A binder for this SpoVT-AbrB domain-containing protein from Bacillales faces a mixed surface. Nonpolar side chains on the target's strands lie beside exposed backbone groups and loops rich in lysine. The chemical problem is to cover the oily parts while supplying partners for any polar groups that lose their water.

Target sequence: MNNDNTIAAFHIKSNKGGILKLNTNKMYHWHIPKPLRTKVHQGDIVLVRTARGLEQVLVMKVFREEFEETQRKYKQVVKVLERAPKKEPVRNEG

Starting minibinder, 86 residues: MSEEEKLYGIYAYAGNKPIYIQGKEDVEKLSKKELKEIIKWLKELKKKAKLFIKLAKSKKIRRIYKAFEKALNINLKFFEKELKSR

The predicted pose of the binder on its target:
Amino acid sequence: MNNDNTIAAFHIKSNKGGILKLNTNKMYHWHIPKPLRTKVHQGDIVLVRTARGLEQVLVMKVFREEFEETQRKYKQVVKVLERAPKKEPVRNEG
Amino acid sequence: MSEEEKLYGIYAYAGNKPIYIQGKEDVEKLSKKELKEIIKWLKELKKKAKLFIKLAKSKKIRRIYKAFEKALNINLKFFEKELKSR
């Protein structure tokens, strides 16, 4: 069974110019809810819940944390926004 | 000094072992072997970041992956310096 249930990720911030910046000062953890397990991978950009609302993060690692039932209650990944590119050629994009 | 502060509060990975680095003392506890494994992990991520930059479908997403590579370079420089000091 795929037991990976947690991501470690960096926050992606937007400034007034609409430029996206990666906040690398801290890497935070989020829980991957059951419907999204197997769908979240390293390098993906995902939407997560935070105390300030919904935010974008860059997934650094996907792993299993054993405290799922009895301990830390990470806020959840909501959905995948952008999948990490694969080695497939990017052709005819115009 | 401010670049070193950017590195604190993160997980580094020696193989599959997560190591939380909150301050200088956490770095000083790392063995030479753990430092080599963290550097290897960061180099592998940097290779992926370069691929993600090359294949990114938009300038907006490419900028995110470029920031990722920049962060990895800063981490690599830091840990390589630590390895040399051992």

All structures and changes in binding described here come from computation, not measurement. Each variant is compared with the template, the best design up to that point, and substitutions are always in the binder.

## Variant 1: Tyr8Asp

Under Tyr8Asp, the predicted affinity moves downward. In the template, this loop tyrosine only grazes target Asn25 and Lys26. The variant cannot be placed reliably on the target, and such light contacts do not explain the loss. Tyr8 stays.

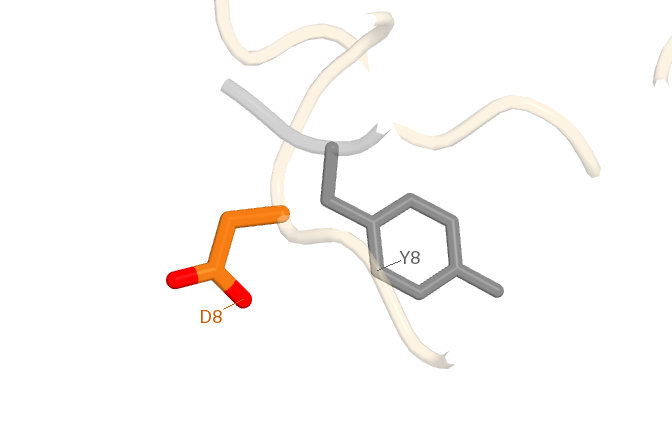
Tyr8Asp laid onto the template's pose, with the old side chain gray and the new one orange; target residues, blue in the close-ups, are too distant to appear here. In every panel, a dashed line is a polar contact in that particular model; the discussion ignores those that don't recur across predictions.

## Variant 2: Phe52Lys and Tyr65Phe

What Phe52Lys with Tyr65Phe produces is weaker predicted binding. Binder Phe52, in helix 3, rests against target Gly43, Ala84 and Pro85. Binder Tyr65, in helix 4, hydrogen-bonds to the Gly43 backbone and meets target Leu58 and Pro85. No dependable pose emerges for the variant. Either a charge on a nonpolar patch or the missing hydroxyl could be responsible, and neither substitution is kept.

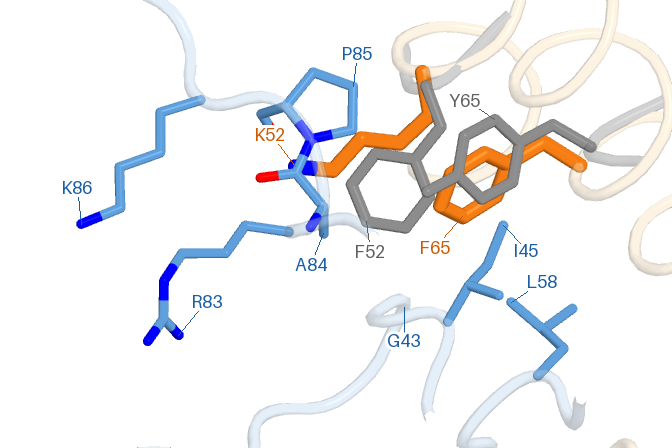
Phe52Lys and Tyr65Phe laid onto the template's pose, near target Gly43, Leu58, Ala84 and Pro85.

## Variant 3: Ile10Phe and Phe52Ile

Here is the prediction for Ile10Phe with Phe52Ile: binding is down. Binder Ile10, in strand 1, lies against target Lys26 and Met27. The pair adds bulk there and removes the ring facing target Gly43, Ala84 and Pro85. The resulting pose is uncertain and the effects cannot be separated. The template stands.

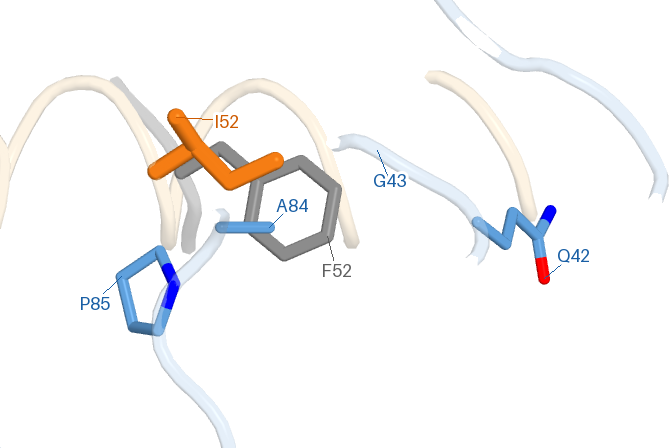
Phe52Ile beside target Gln42, Gly43, Ala84 and Pro85.

## Variant 4: Phe68Ala

After Phe68Ala, the binder is expected to bind far more tightly. The phenylalanine projects from helix 4 onto target Leu22, Leu58 and Met60, of which alanine retains Met60. Elsewhere, binder Asn16 reaches target Phe63, binder Phe52 gains target Gln42, and binder Tyr11 trades target His29 for Phe10. Although the ring matches its neighbours in chemistry, it may be too large to let the helix settle. This variant becomes the template.

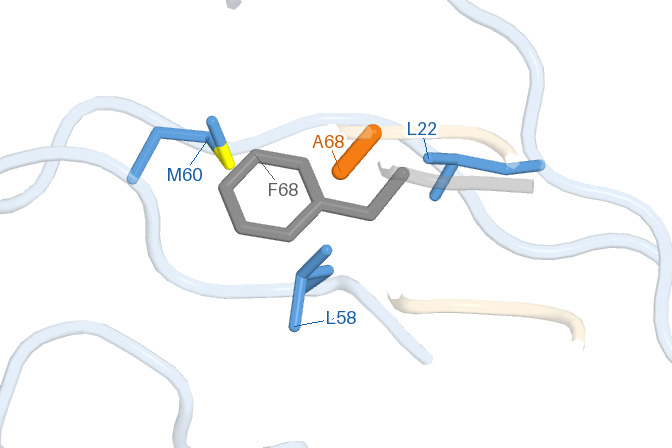
Phe68Ala facing target Leu22, Leu58 and Met60.

## Variant 5: Tyr20Trp

If Tyr20Trp goes ahead, the template is predicted to remain the better binder. Neither ring at this strand 2 position makes lasting contact with the target. Binder Tyr11 loses target Phe10 while binder Leu51 gains target Lys87, but these indirect changes offer no clear explanation.

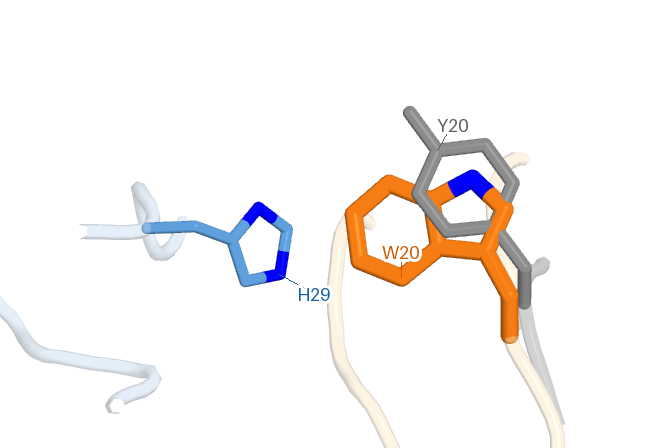
Tyr20Trp near target His29, with the template laid onto the new pose.

## Variant 6: Leu51Glu and Phe52Trp

If Leu51Glu and Phe52Trp are engineered into helix 3, the target is predicted to find the binder a tighter partner. Leu51 has no persistent contact in the template, whereas the glutamate lies against target Lys87. Tryptophan covers the same target residues as phenylalanine: Gln42, Gly43, Ala84 and Pro85. Complementary charge, a broader ring or both may help, and the pair is carried forward.

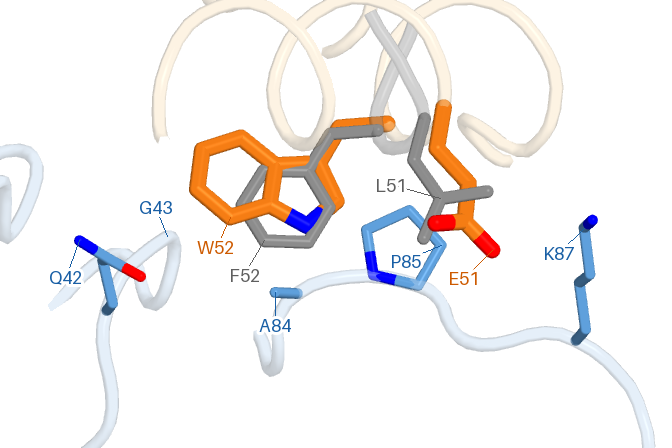
Leu51Glu and Phe52Trp with target Gln42, Gly43, Ala84, Pro85 and Lys87.

## Variant 7: Tyr13Lys and Arg63Ile

Under Tyr13Lys and Arg63Ile, the computed affinity falls. Binder Tyr13, in strand 1, touches target Ala8, Lys61 and Phe63, and binder Arg63, in helix 4, touches target Ile19. Neither replacement holds a contact, and the backbone hydrogen bond from binder Gly15 to target Lys61 disappears. Losses at either site could account for the result, and the pair is set aside.

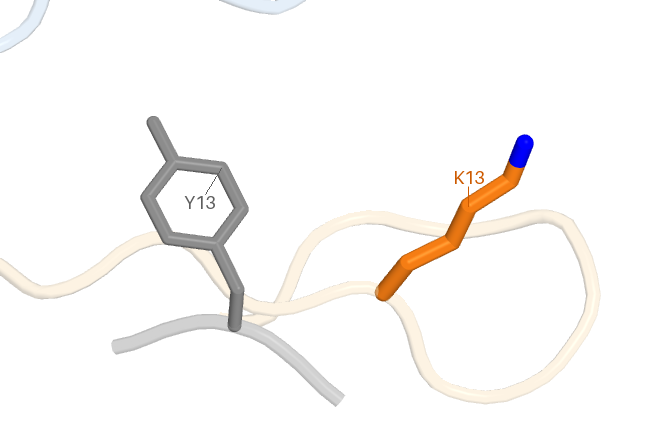
Tyr13Lys, with the template laid onto the new pose and no target residue near enough to draw.

## Variant 8: Ile10Thr

What Ile10Thr produces is essentially unaltered binding in the model. In this template, isoleucine only brushes target Asn25 and Met27. Threonine meets target Lys26 and hydrogen-bonds to the Met27 backbone, while binder Tyr11 loses its contact with Met27. Gain and loss may cancel, and the template is retained.

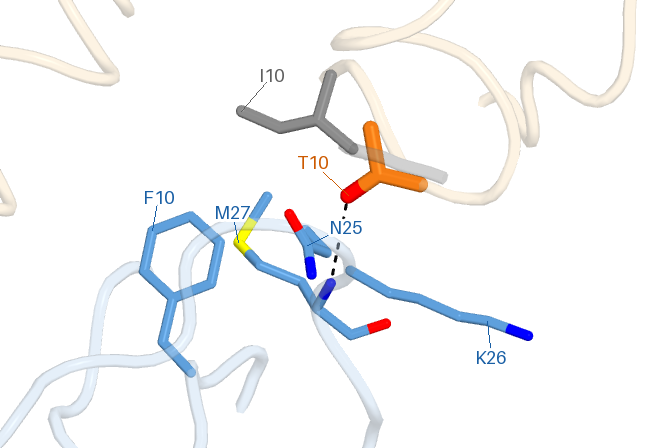
Ile10Thr among target Phe10, Asn25, Lys26 and Met27.

## Variant 9: Ala68Lys

Here is the call for Ala68Lys: predicted binding is sharply down. Alanine sits lightly by target Leu22 and Leu58. Lysine reaches target Phe10, Ile12 and Leu58 and hydrogen-bonds to the His11 backbone, but the pose shifts and binder Gly15 loses its bond to target Lys61. Since phenylalanine also fares much worse than alanine, limited room is the likely cause. Ala68 stays.

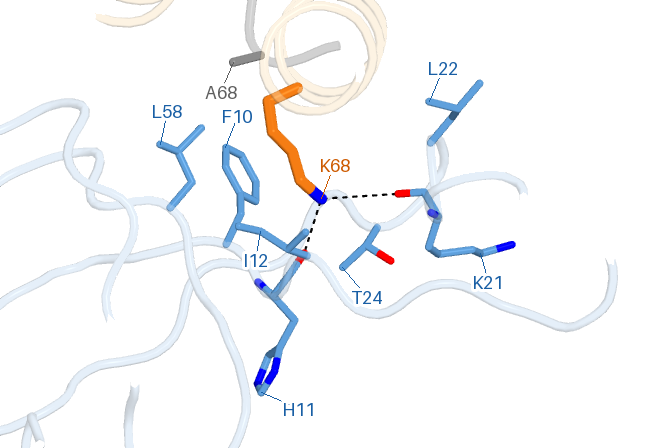
Ala68Lys among target Phe10, His11, Ile12, Leu22 and Leu58.

## Variant 10: Tyr65Phe

After Tyr65Phe, the binder is predicted to bind far more loosely. The ring still meets target Leu58 and Pro85, but the hydrogen bond to the Gly43 backbone is gone. Binder Lys48 and Glu51 also let go of target Gln42 and Lys87, respectively. Only a hydroxyl has been removed, which suggests that its bond anchors this region. Tyrosine is retained.

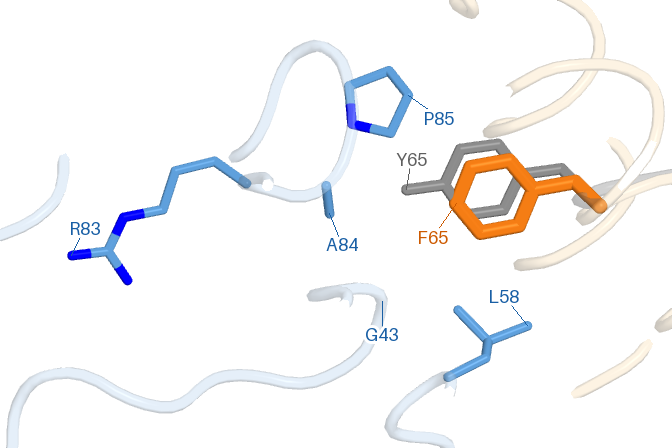
Tyr65Phe beside target Gly43, Leu58 and Pro85.

## Variant 11: Leu45Ser

If Leu45Ser goes ahead, the template is predicted to be outperformed. Leucine in helix 3 leans on target Met60, whereas serine hydrogen-bonds to target Gln42, taking over from binder Lys48. Binder Tyr13 gains target Met27, and binder Lys60 bonds to the backbone of target Gly18. A small polar group appears to suit the neighbouring glutamine amide. This variant is the new template.

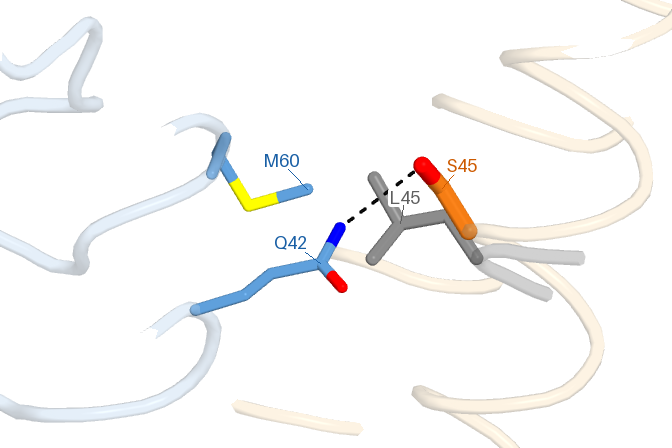
Leu45Ser with target Gln42 and Met60.

## Variant 12: Asn16Trp and Trp52Tyr

With Asn16Trp and Trp52Tyr built in, the binder is expected to be a looser partner. The loop asparagine touches target Phe63, but tryptophan there finds no stable contact. Binder Tyr52 keeps target Gly43, Ala84 and Pro85 and bonds to the Gln42 backbone, while binder Ser45 and Lys60 lose their hydrogen bonds. The new bond apparently cannot repay these losses, and neither substitution is adopted.

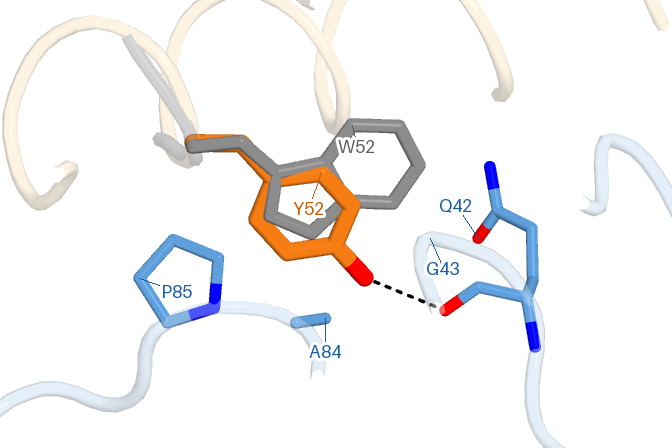
Trp52Tyr against target Gln42, Gly43, Ala84 and Pro85.

## Variant 13: Leu55Tyr and Ala71Gly

Under Leu55Tyr and Ala71Gly, the modelled affinity moves downward. In helix 3, tyrosine covers target Pro85, Lys86 and Lys87, as leucine does. In helix 4, glycine gives up most of alanine's contact with target Thr24. Glycine also tends to destabilize helices, though the pairing leaves its share of the loss unknown. The template is unchanged.

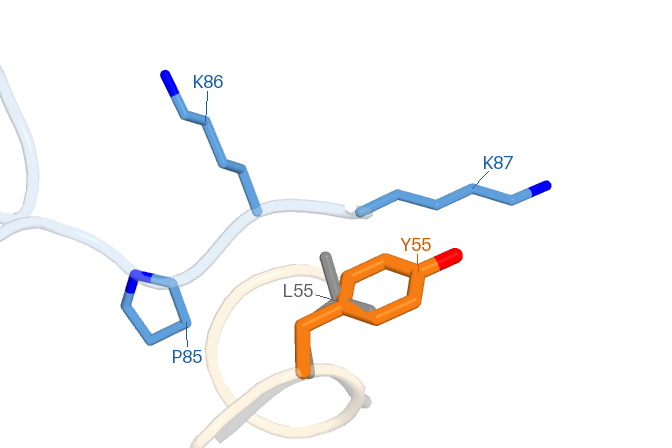
Leu55Tyr along target Pro85, Lys86 and Lys87.

## Variant 14: Trp52Ala and Ile64Gln

What Trp52Ala with Ile64Gln produces is much weaker predicted binding. Of the tryptophan's partners, alanine keeps only target Pro85. Binder Ile64, in helix 4, nestles among target Ile12, Leu20, Lys21 and Leu22, whereas glutamine keeps only Ile12. Reduced nonpolar burial on both helices is a plausible cause, and the pair is dropped.

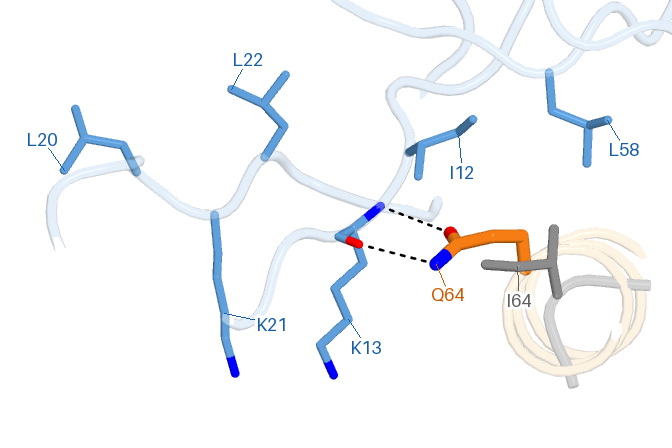
Ile64Gln among target Ile12, Leu20, Lys21 and Leu22.

## Variant 15: Tyr13Phe and Tyr20Phe

The prediction for Tyr13Phe with Tyr20Phe is that binding stays about flat. Binder Phe13 gives up the hydrogen bond to target His29 and the contact with Met27, but keeps Ala8 and Lys61 and adds Phe63. Either ring at binder position 20 touches target Lys26. These hydroxyls seem dispensable, at least when removed together. The template keeps both tyrosines.

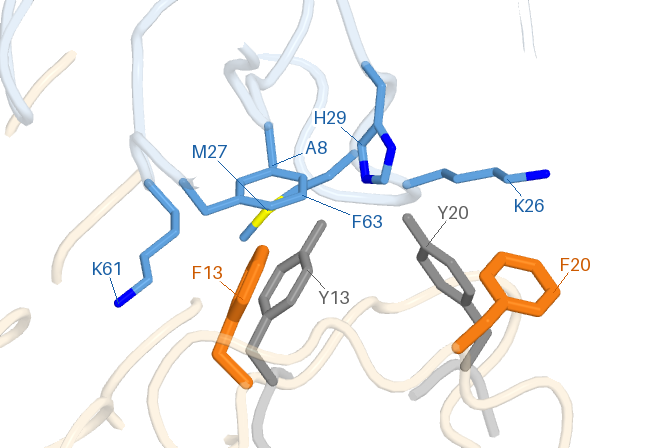
Tyr13Phe and Tyr20Phe with target Ala8, Lys26, Met27, His29, Lys61 and Phe63.

## Variant 16: Tyr13Glu and Tyr65Glu

After Tyr13Glu and Tyr65Glu, the binder is expected to hold far more loosely. The tyrosines' hydrogen bonds to target His29 and Gly43 vanish, and the pose shifts. Binder Glu13 merely skims target Lys61, Phe63 and Arg64, as binder Glu65 does target Gly43, Leu58 and Pro85. Carboxylates are costly to bury and probably cannot replace the packing of the rings. Neither is carried forward.

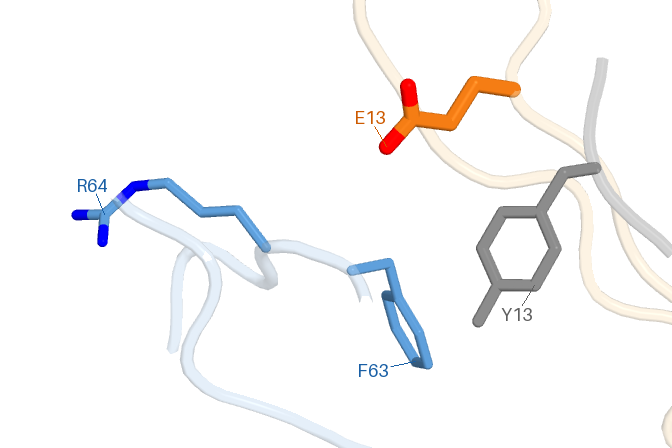
Tyr13Glu near target Phe63 and Arg64, with the template laid onto the new pose.

## Variant 17: Ile10Thr and Lys60Glu

If Ile10Thr and Lys60Glu go ahead, the template is surpassed in predicted binding. Isoleucine now has no regular contact, while threonine again engages target Lys26 and the Met27 backbone. In helix 4, lysine's bond to the backbone of target Gly18 gives way to a glutamate that touches target Leu20 and bonds to its backbone. Ile10Thr alone is neutral on an earlier template, which points to Glu60 or to the combination. Both enter the template.

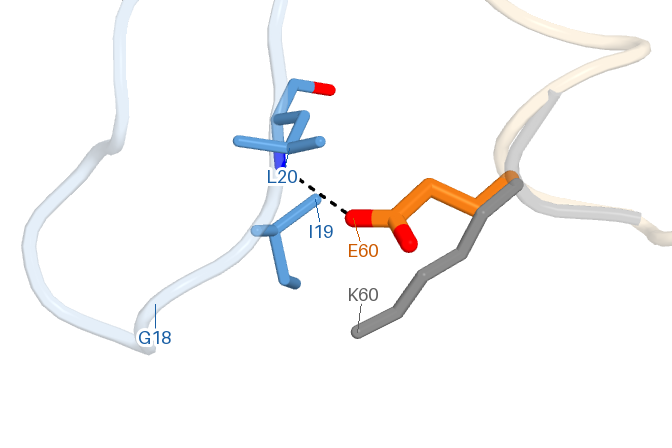
Lys60Glu beside target Gly18, Ile19 and Leu20.

## Variant 18: Gly15Tyr

If Gly15Tyr is engineered into the binder, the target is predicted to find it a far looser partner. This loop glycine hydrogen-bonds through its backbone to target Lys61, and the variant has no trustworthy pose. Tyrosine may lack room, or may disfavor a backbone conformation open to glycine. Gly15 stays.

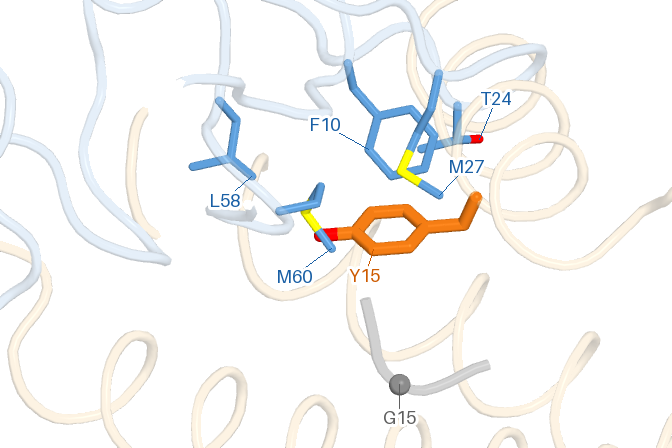
Gly15Tyr laid onto the template's pose, among target Phe10, Thr24, Met27, Leu58 and Met60.

## Variant 19: Leu72Val

Under Leu72Val, the predicted affinity hardly moves. Leucine in helix 4 rests on target Met60, which the shorter valine scarcely reaches. That contact appears to contribute little, and the template keeps leucine.

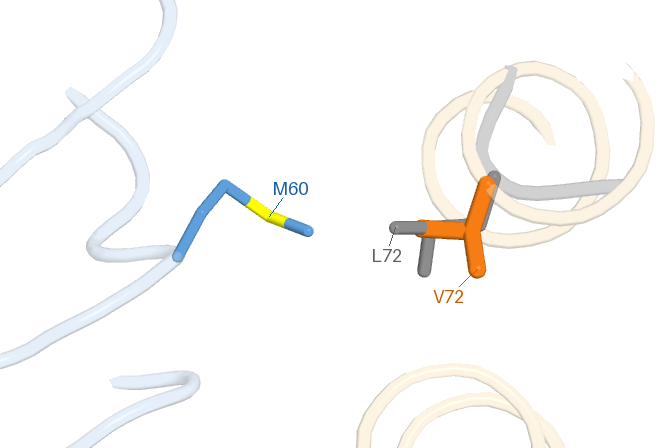
Leu72Val beside target Met60.

## The resulting design and its site

The best design overall is variant 17, which carries Ile10Thr, Leu45Ser, Leu51Glu, Phe52Trp, Lys60Glu and Phe68Ala. It is predicted to bind far better than the starting design, and its interface is modelled with confidence.

Final sequence: MSEEEKLYGTYAYAGNKPIYIQGKEDVEKLSKKELKEIIKWLKESKKKAKEWIKLAKSKEIRRIYKAAEKALNINLKFFEKELKSR

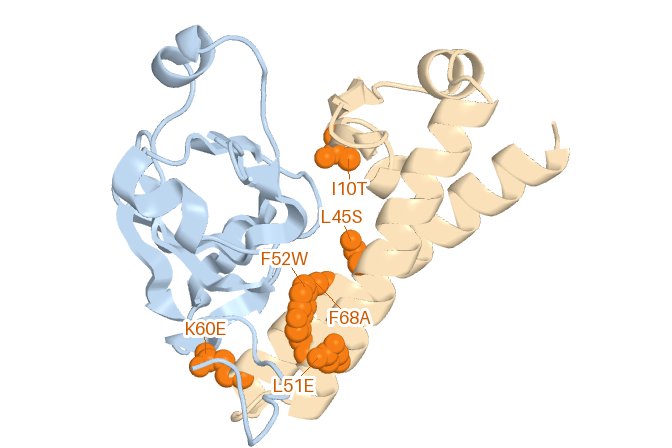
The whole final complex, with the target pale blue, the binder pale orange and the side chains that differ from the start as orange spheres.

On the binder's helix 4, the predictions most clearly favor a small side chain at position 68 and a tyrosine at 65 that can bond to the backbone of target Gly43. With less certainty, because the evidence comes from paired substitutions, they favor a nonpolar residue at 64 against target Ile12, Leu20 and Leu22, and glutamate at 60 beside the Leu20 backbone, accompanied by threonine at 10 in strand 1.

On helix 3, they favor serine at position 45 as a partner for target Gln42. Paired substitutions also support a broad aromatic ring at 52 over target Gly43, Ala84 and Pro85, with glutamate at 51. Near target Lys61 and Phe63, the preferred binder has glycine at 15 and probably an aromatic ring at 13, with or without its hydroxyl.

The predictions argue against bulk at binder positions 15 and 68 and against removing the hydroxyl at 65. More tentatively, they argue against charged replacements for the rings at 13, 52 and 65. Aspartate at 8 and tryptophan at 20 are also disfavored, for reasons the contacts leave open. The site appears to want nonpolar side chains sized to the available room, with hydrogen-bonding groups placed where its backbone is exposed.